Substitutions in a minibinder against a Halobacillus N-acetyltransferase

The target was an N-acetyltransferase from Halobacillus.

Target sequence: MELKVQQIKPEQTYNLRHIILRPHQSFKACQYETDHDDNAFHIGAFHNDELVSVGSIYLESHPEFNKCKQYRLRAMATVEAFRNKGAGRAVVDFAEKIIKHHDGELLWCKGRTTVEEYYKKLGFKPFGEVFDYPPIGPHLIMYKKIQK

Starting binder sequence: KIDYEKLSDEELEAIIEEFEKNHPADFESVVKFFNEIENTVMDPEQETDIFDIYEEFYERNGDAFQIAMNAMRELYRRRQ

Predicted complex (target, then binder):
Amino acid sequence: MELKVQQIKPEQTYNLRHIILRPHQSFKACQYETDHDDNAFHIGAFHNDELVSVGSIYLESHPEFNKCKQYRLRAMATVEAFRNKGAGRAVVDFAEKIIKHHDGELLWCKGRTTVEEYYKKLGFKPFGEVFDYPPIGPHLIMYKKIQK
Amino acid sequence: KIDYEKLSDEELEAIIEEFEKNHPADFESVVKFFNEIENTVMDPEQETDIFDIYEEFYERNGDAFQIAMNAMRELYRRRQ
């Protein structure tokens, strides 16, 4: 499956955020307050000119990490037909290139423990203790150091 | 701390109904959010935002949101 991955405008993420991540909320809820910050970047993967996967990174430090330039990964969404086919990896790999270009040192995210193995295969490591938020379940912080 | 496993179905339903009465603006969205996370065939490529969605509902609705969600989860568990 050939994908074209590129930086996109935040507005281009809104439809996938709505239908995949926030189908239970209004379209306005898909417009995150920090989307237009100079230090926010949005990534899209395209197949045959159709946007099939998105993800966003924001300059945001987690309080428990050592002081370094850090980006948080949010709003990963992949169209069902393209899941488990490398679209999400392509988005994350491109995000790492952006972070490296901006001298970022670390990429981190929060996720349910059920996705830990997926992100480990992308080179992420767990950080700290699992935190449980019943009813959404146990979560952990995962991070990846950005080389050079 | 509420022990939801010791509550009757009627008591759990009453908790959910109280949330609807006191938080009507978000009730439908909270129920839909709960149903989405219970269809837990969620692909890793879409789960990085669930925590933030939870926090947004919690910020708007306080402990009542968490209590209602836990009551829904216990009822769902019993009916499997």

All structures and binding effects here were computed, and would need confirming by experiment.

1. Carrying R73K, the binder was predicted to be about as strong as the parent sequence, here the starting design. In binder helix 4, lysine lay against the target's Pro135 as arginine had, suggesting that this contact did not require a guanidinium group. The substitution was not kept.

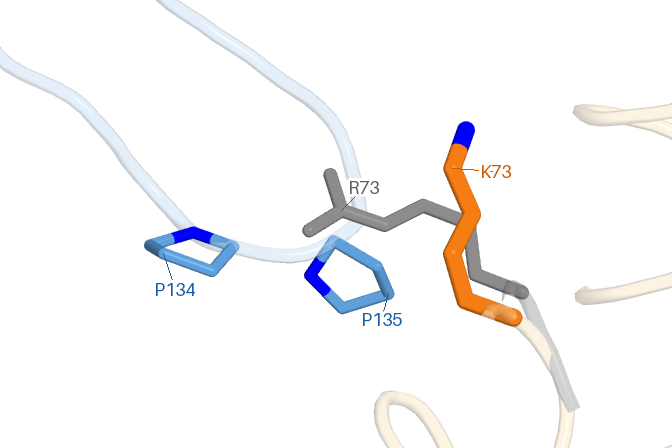
R73K beside target Pro134 and Pro135, with the old side chain in gray, the new one in orange and target residues in blue. Only one of the repeated predictions is pictured each time, with dashes for its possible hydrogen bonds; a bond that most other predictions lack is treated as absent in the text.

2. The binding prediction for I53Q was a gain. Ile53, in binder helix 3, had rested against the target's Arg22. Glutamine kept that contact and added hydrogen bonds to target Gln25 and the Leu21 backbone. An amide probably suited this polar surface better than a hydrocarbon, even though binder Asp49 lost its bonds to target Arg74 and Ala75. This candidate became the parent sequence.

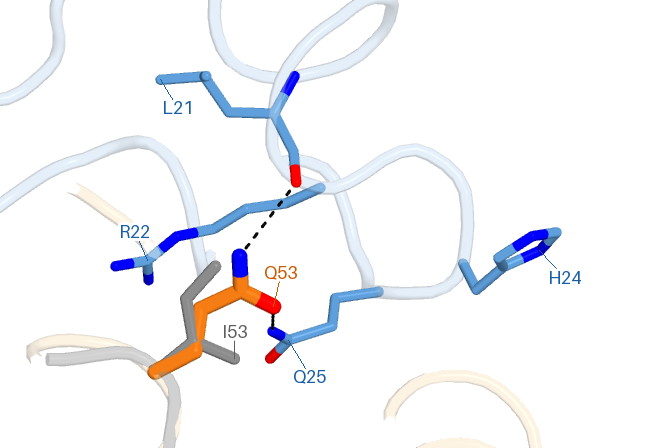
I53Q with target Leu21, Arg22, His24 and Gln25.

3. Together, E45M and F57W appeared highly detrimental to predicted binding. Binder Glu45 had contacted target Met76 and hydrogen-bonded to Thr78 and Tyr118, whereas Phe57, farther along helix 3, only grazed target Gln25. The candidate could not be placed reliably on the target and was dropped. Losing the glutamate's hydrogen bonds was a plausible cause, but neither substitution was tested alone.

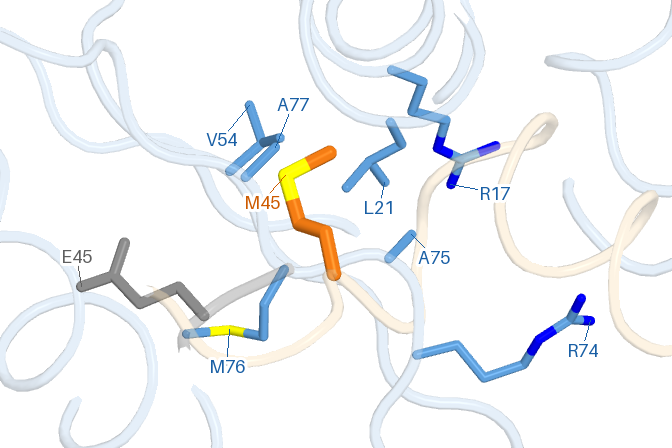
E45M laid onto the earlier design's pose, near target Arg17, Leu21, Val54, Arg74, Ala75, Met76 and Ala77.

4. Computed binding strength for the E55V variant was far lower than for the parent sequence. No dependable binding arrangement emerged. Glu55, in binder helix 3, had no consistent target partner in this parent, so the contacts did not explain the loss. Glutamate was retained.

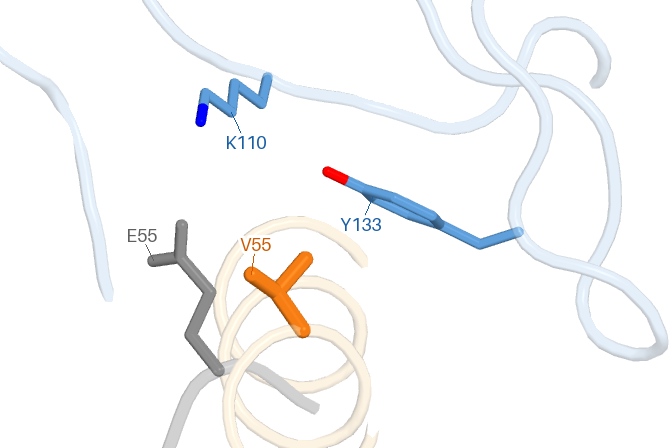
E55V with target Lys110 and Tyr133.

5. The variant with E36F and F51T was expected to bind much more tightly than the parent sequence. In binder helix 2, Glu36 had hardly reached target His24, whereas phenylalanine packed against both Pro23 and His24. In helix 3, Thr51 preserved the old ring's contacts with target Lys110, Tyr133 and His139, and added a hydrogen bond to His139. The new ring packing, the hydroxyl or both may have helped. The pair was carried forward.

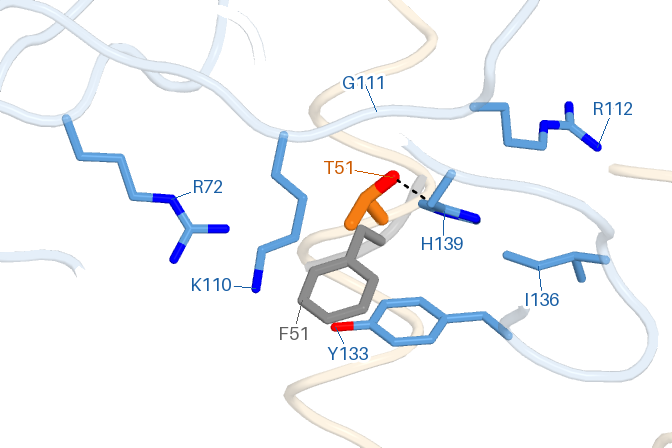
F51T among target Arg72, Lys110, Gly111, Arg112, Tyr133, Ile136 and His139.

6. With E59K, the binder was modelled as essentially no different in strength from the parent sequence. Glu59 in helix 3 had lacked a stable contact, and lysine formed a salt bridge with target Glu33. Such ion pairs often barely repay the cost of displacing water, which may have applied here. The parent was unchanged.

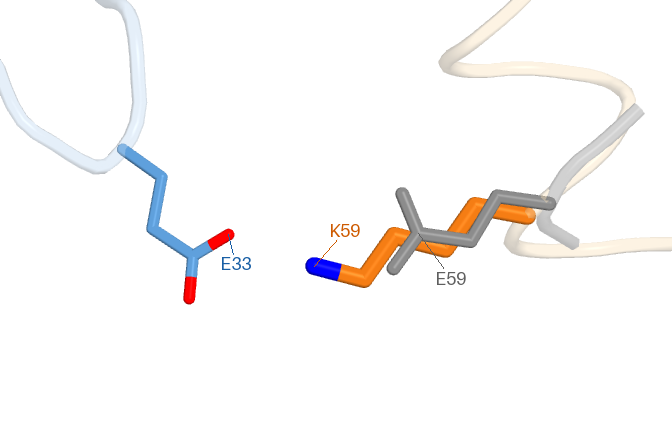
E59K with target Glu33.

7. The prediction for R73H was no appreciable change in binding. Histidine, like arginine, leaned on target Pro135, and an added contact between binder Asn70 and target Pro134 brought no evident benefit. Arg73 stayed.

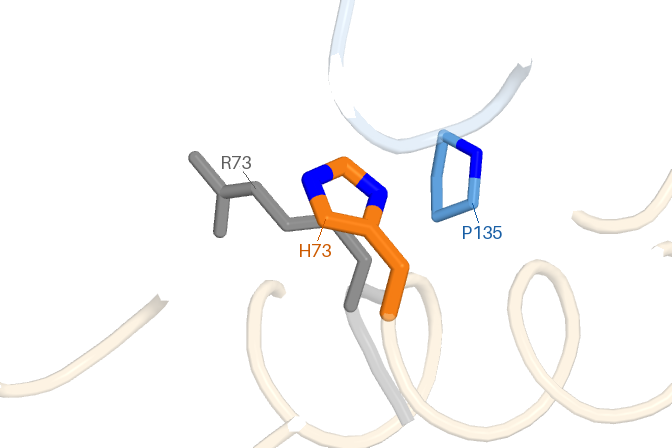
R73H with target Pro135.

8. E55K appeared severely damaging to modelled binding. In the current parent, binder Glu55 formed salt bridges with target Arg72 and Lys110, and both packed against and hydrogen-bonded to Tyr133. Lysine instead put a positive charge near Lys110, making repulsion a likely contributor. The binder also shifted, and its Glu45 lost hydrogen bonds to target Tyr118 and the Thr78 backbone. The candidate was discarded.

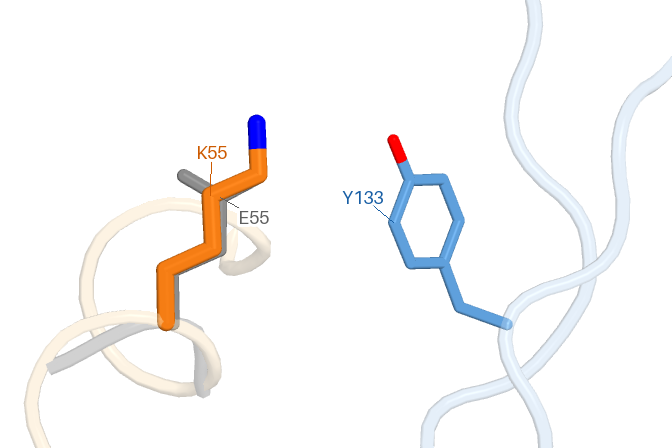
E55K near target Tyr133, with the old binder laid onto the new pose.

9. Predicted binding strength for the variant with D43Y and D49L fell far below that of the parent sequence. At binder loop position 43, tyrosine touched target Arg83 as aspartate had. In helix 3, Leu49 still met target Leu21 but gave up the aspartate's salt bridge to Arg22 and hydrogen bond to Tyr32. Those polar losses offered the readiest explanation, though the substitutions were not separated. Neither was kept.

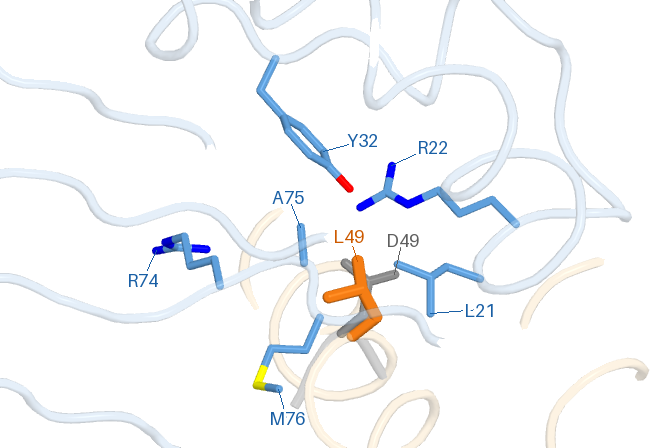
D49L among target Leu21, Arg22, Tyr32, Arg74, Ala75 and Met76.

10. The E55W variant was expected to bind less tightly than the parent sequence. Tryptophan maintained the packing and hydrogen bond with target Tyr133 but could not form the salt bridges to Arg72 and Lys110. Holding Tyr133 without introducing a positive charge may have made it less costly than lysine. It was not adopted.

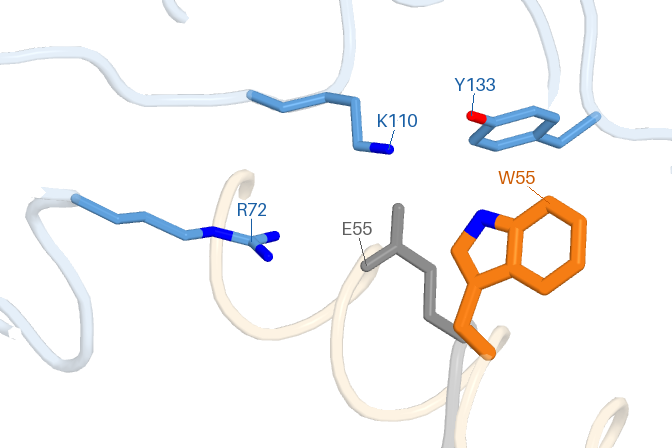
E55W with target Arg72, Lys110 and Tyr133.

11. Carrying Y54I, the binder was predicted to be weaker than the parent sequence. Tyr54 in helix 3 had spanned target Tyr133, Pro134 and Ile136 and hydrogen-bonded to the Pro134 backbone. Isoleucine reached Tyr133 and Ile136 but lost Pro134 entirely, presumably because it is shorter and lacks a hydroxyl. Tyrosine remained.

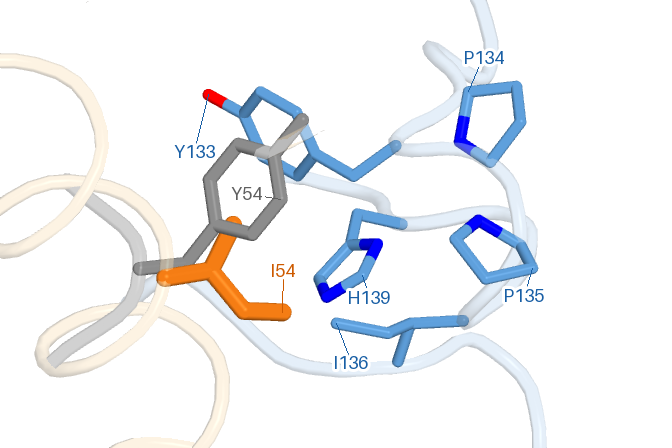
Y54I with target Tyr133, Pro134, Pro135, Ile136 and His139.

12. The computed verdict on R73E was no real change in binding. Glutamate took over the contact with target Pro135 despite the reversed charge, which suggested that charge mattered little here. The parent was retained.

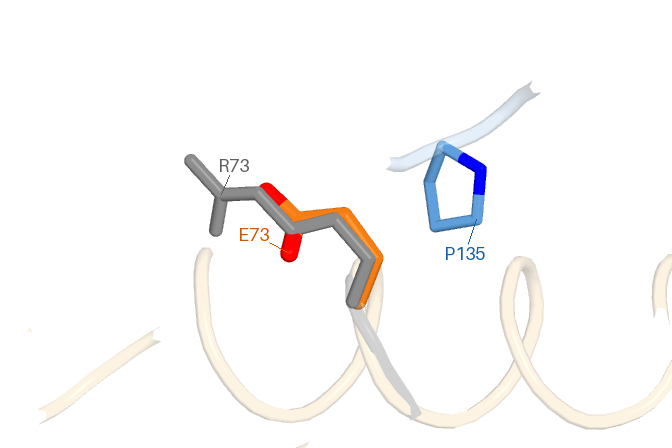
R73E with target Pro135.

13. F57M appeared inconsequential for predicted binding. Methionine merely brushed target Gln25, as phenylalanine had, so there was probably little to lose by removing the ring. It was not carried forward.

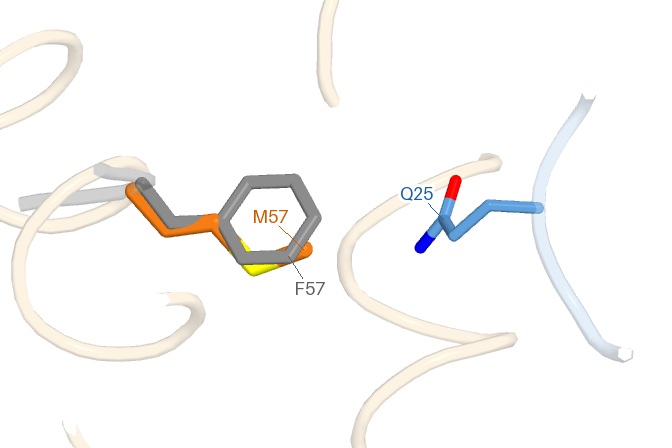
F57M with target Gln25.

14. Modelled binding strength for the E55Y variant was lower than for the parent sequence. Tyrosine found no lasting contact to replace the glutamate's bonds to target Arg72, Lys110 and Tyr133, which likely accounted for the decline. The binder kept Glu55.

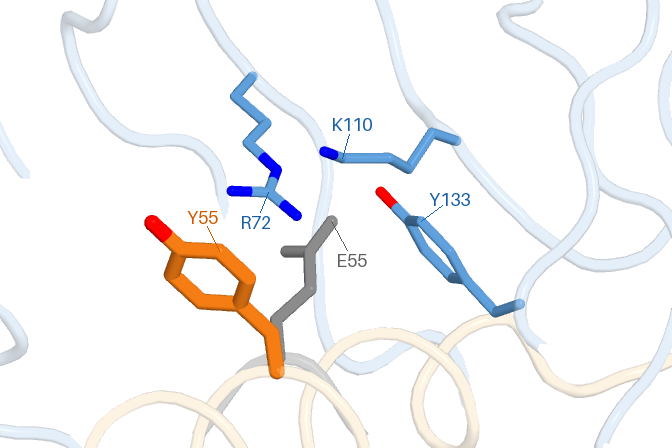
E55Y with target Arg72, Lys110 and Tyr133.

15. The F57Y variant was expected to bind about as well as the parent sequence. Tyrosine turned a glancing contact with target Gln25 into a hydrogen bond, but at this apparently peripheral site water may have been an equally good partner. The candidate was set aside.

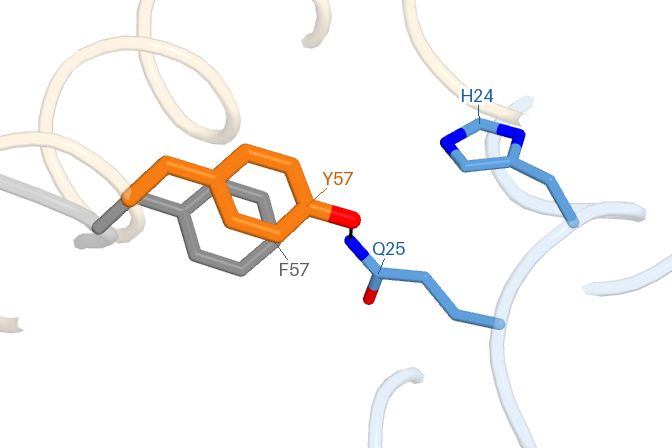
F57Y with target His24 and Gln25.

16. Bearing F36D and E47V, the binder was computed to be weaker than the parent sequence. Binder Asp36 exchanged ring packing against target Pro23 and His24 for a hydrogen bond to His24. In helix 3, Val47 touched target Arg112 and Val115 but lacked the glutamate's salt bridge to Arg112. Either loss could have been responsible, and both substitutions were dropped.

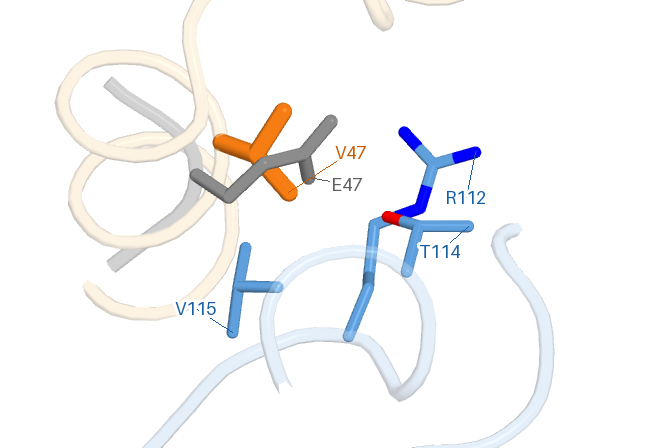
E47V with target Arg112, Thr114 and Val115.

17. The binding prediction for D43T was a gain. Threonine in the binder's loop sat against target Arg83 just as aspartate had, so the contacts gave no reason for the improvement. This candidate became the parent sequence.

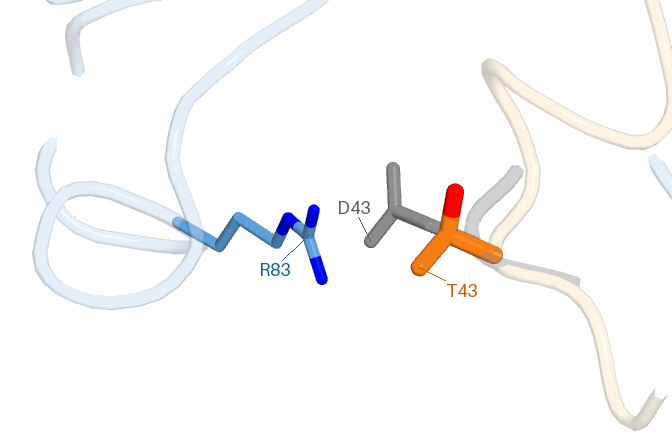
D43T with target Arg83.

18. T48S appeared neutral for computed binding. In binder helix 3, serine reproduced threonine's packing and hydrogen bond with target Tyr119, implying that the methyl group was dispensable. The parent kept Thr48.

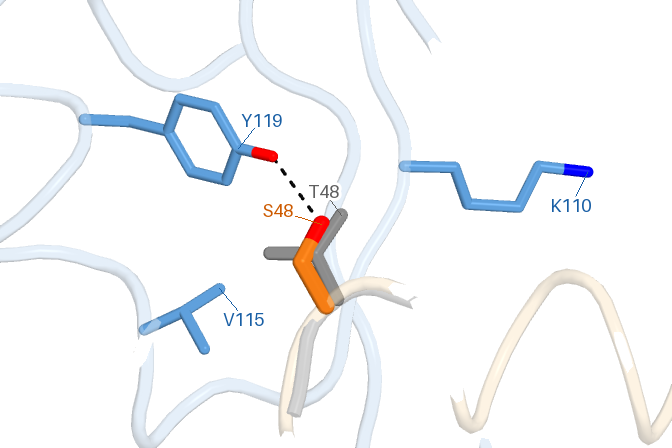
T48S with target Lys110, Val115 and Tyr119.

19. Predicted binding strength for E55W, now tried alongside Thr43, was about level with that of the parent sequence. Tryptophan again held target Tyr133 and forfeited the salt bridges to Arg72 and Lys110. This time binder Glu56 gained a salt bridge to target Arg74, and binder Asn70 met target Pro134. These additions may have offset the cost seen in candidate 10. The substitution was not kept.

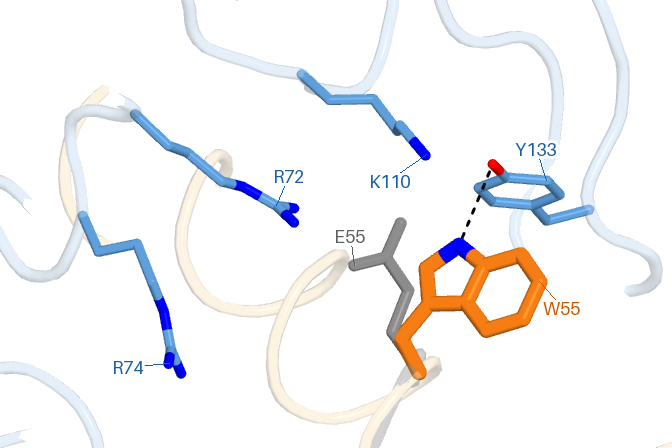
E55W with target Arg72, Arg74, Lys110 and Tyr133.

The best design was candidate 17, which combined E36F, D43T, F51T and I53Q. It was predicted to bind far better than the starting design, with a confidently modelled interface.

Final binder sequence: KIDYEKLSDEELEAIIEEFEKNHPADFESVVKFFNFIENTVMTPEQETDITDQYEEFYERNGDAFQIAMNAMRELYRRRQ

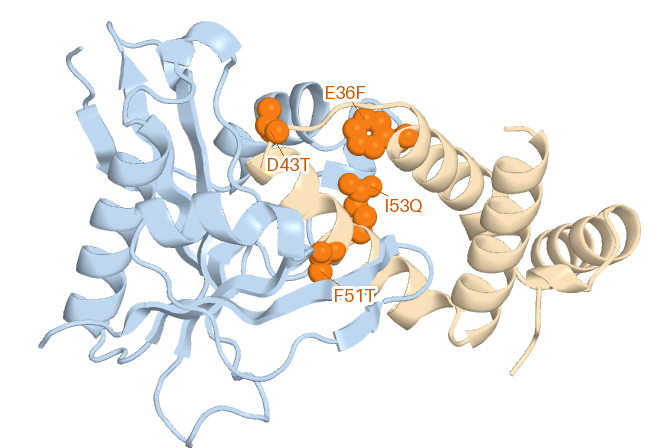
The final complex, with the target in pale blue, the binder in pale orange and side chains that differ from the start as orange spheres.

Against this target, the predictions favored an acidic helix 3 facing a basic surface. Binder Glu47 paired with target Arg112, binder Asp49 and Glu56 with target Arg22, binder Asp52 with target Arg72 and Arg74, and binder Glu55 with target Arg72 and Lys110. Around these, the preferred side chains both packed and hydrogen-bonded: glutamate at binder position 45, threonine or serine at 48, glutamine at 53 and tyrosine at 54. Phenylalanine at 36 and threonine at 51 were favored as a pair, and threonine was preferred to aspartate at 43.

The predictions argued against lysine, valine or tyrosine at binder position 55, where tryptophan at best broke even, and against isoleucine at 54. Hydrophobic replacements at 45, 47 and 49, and aspartate at 36, were also disfavored, although each was seen only in a double substitution. The single substitutions at 57, 59 and 73 left expected binding about the same, even when they added a hydrogen bond or salt bridge.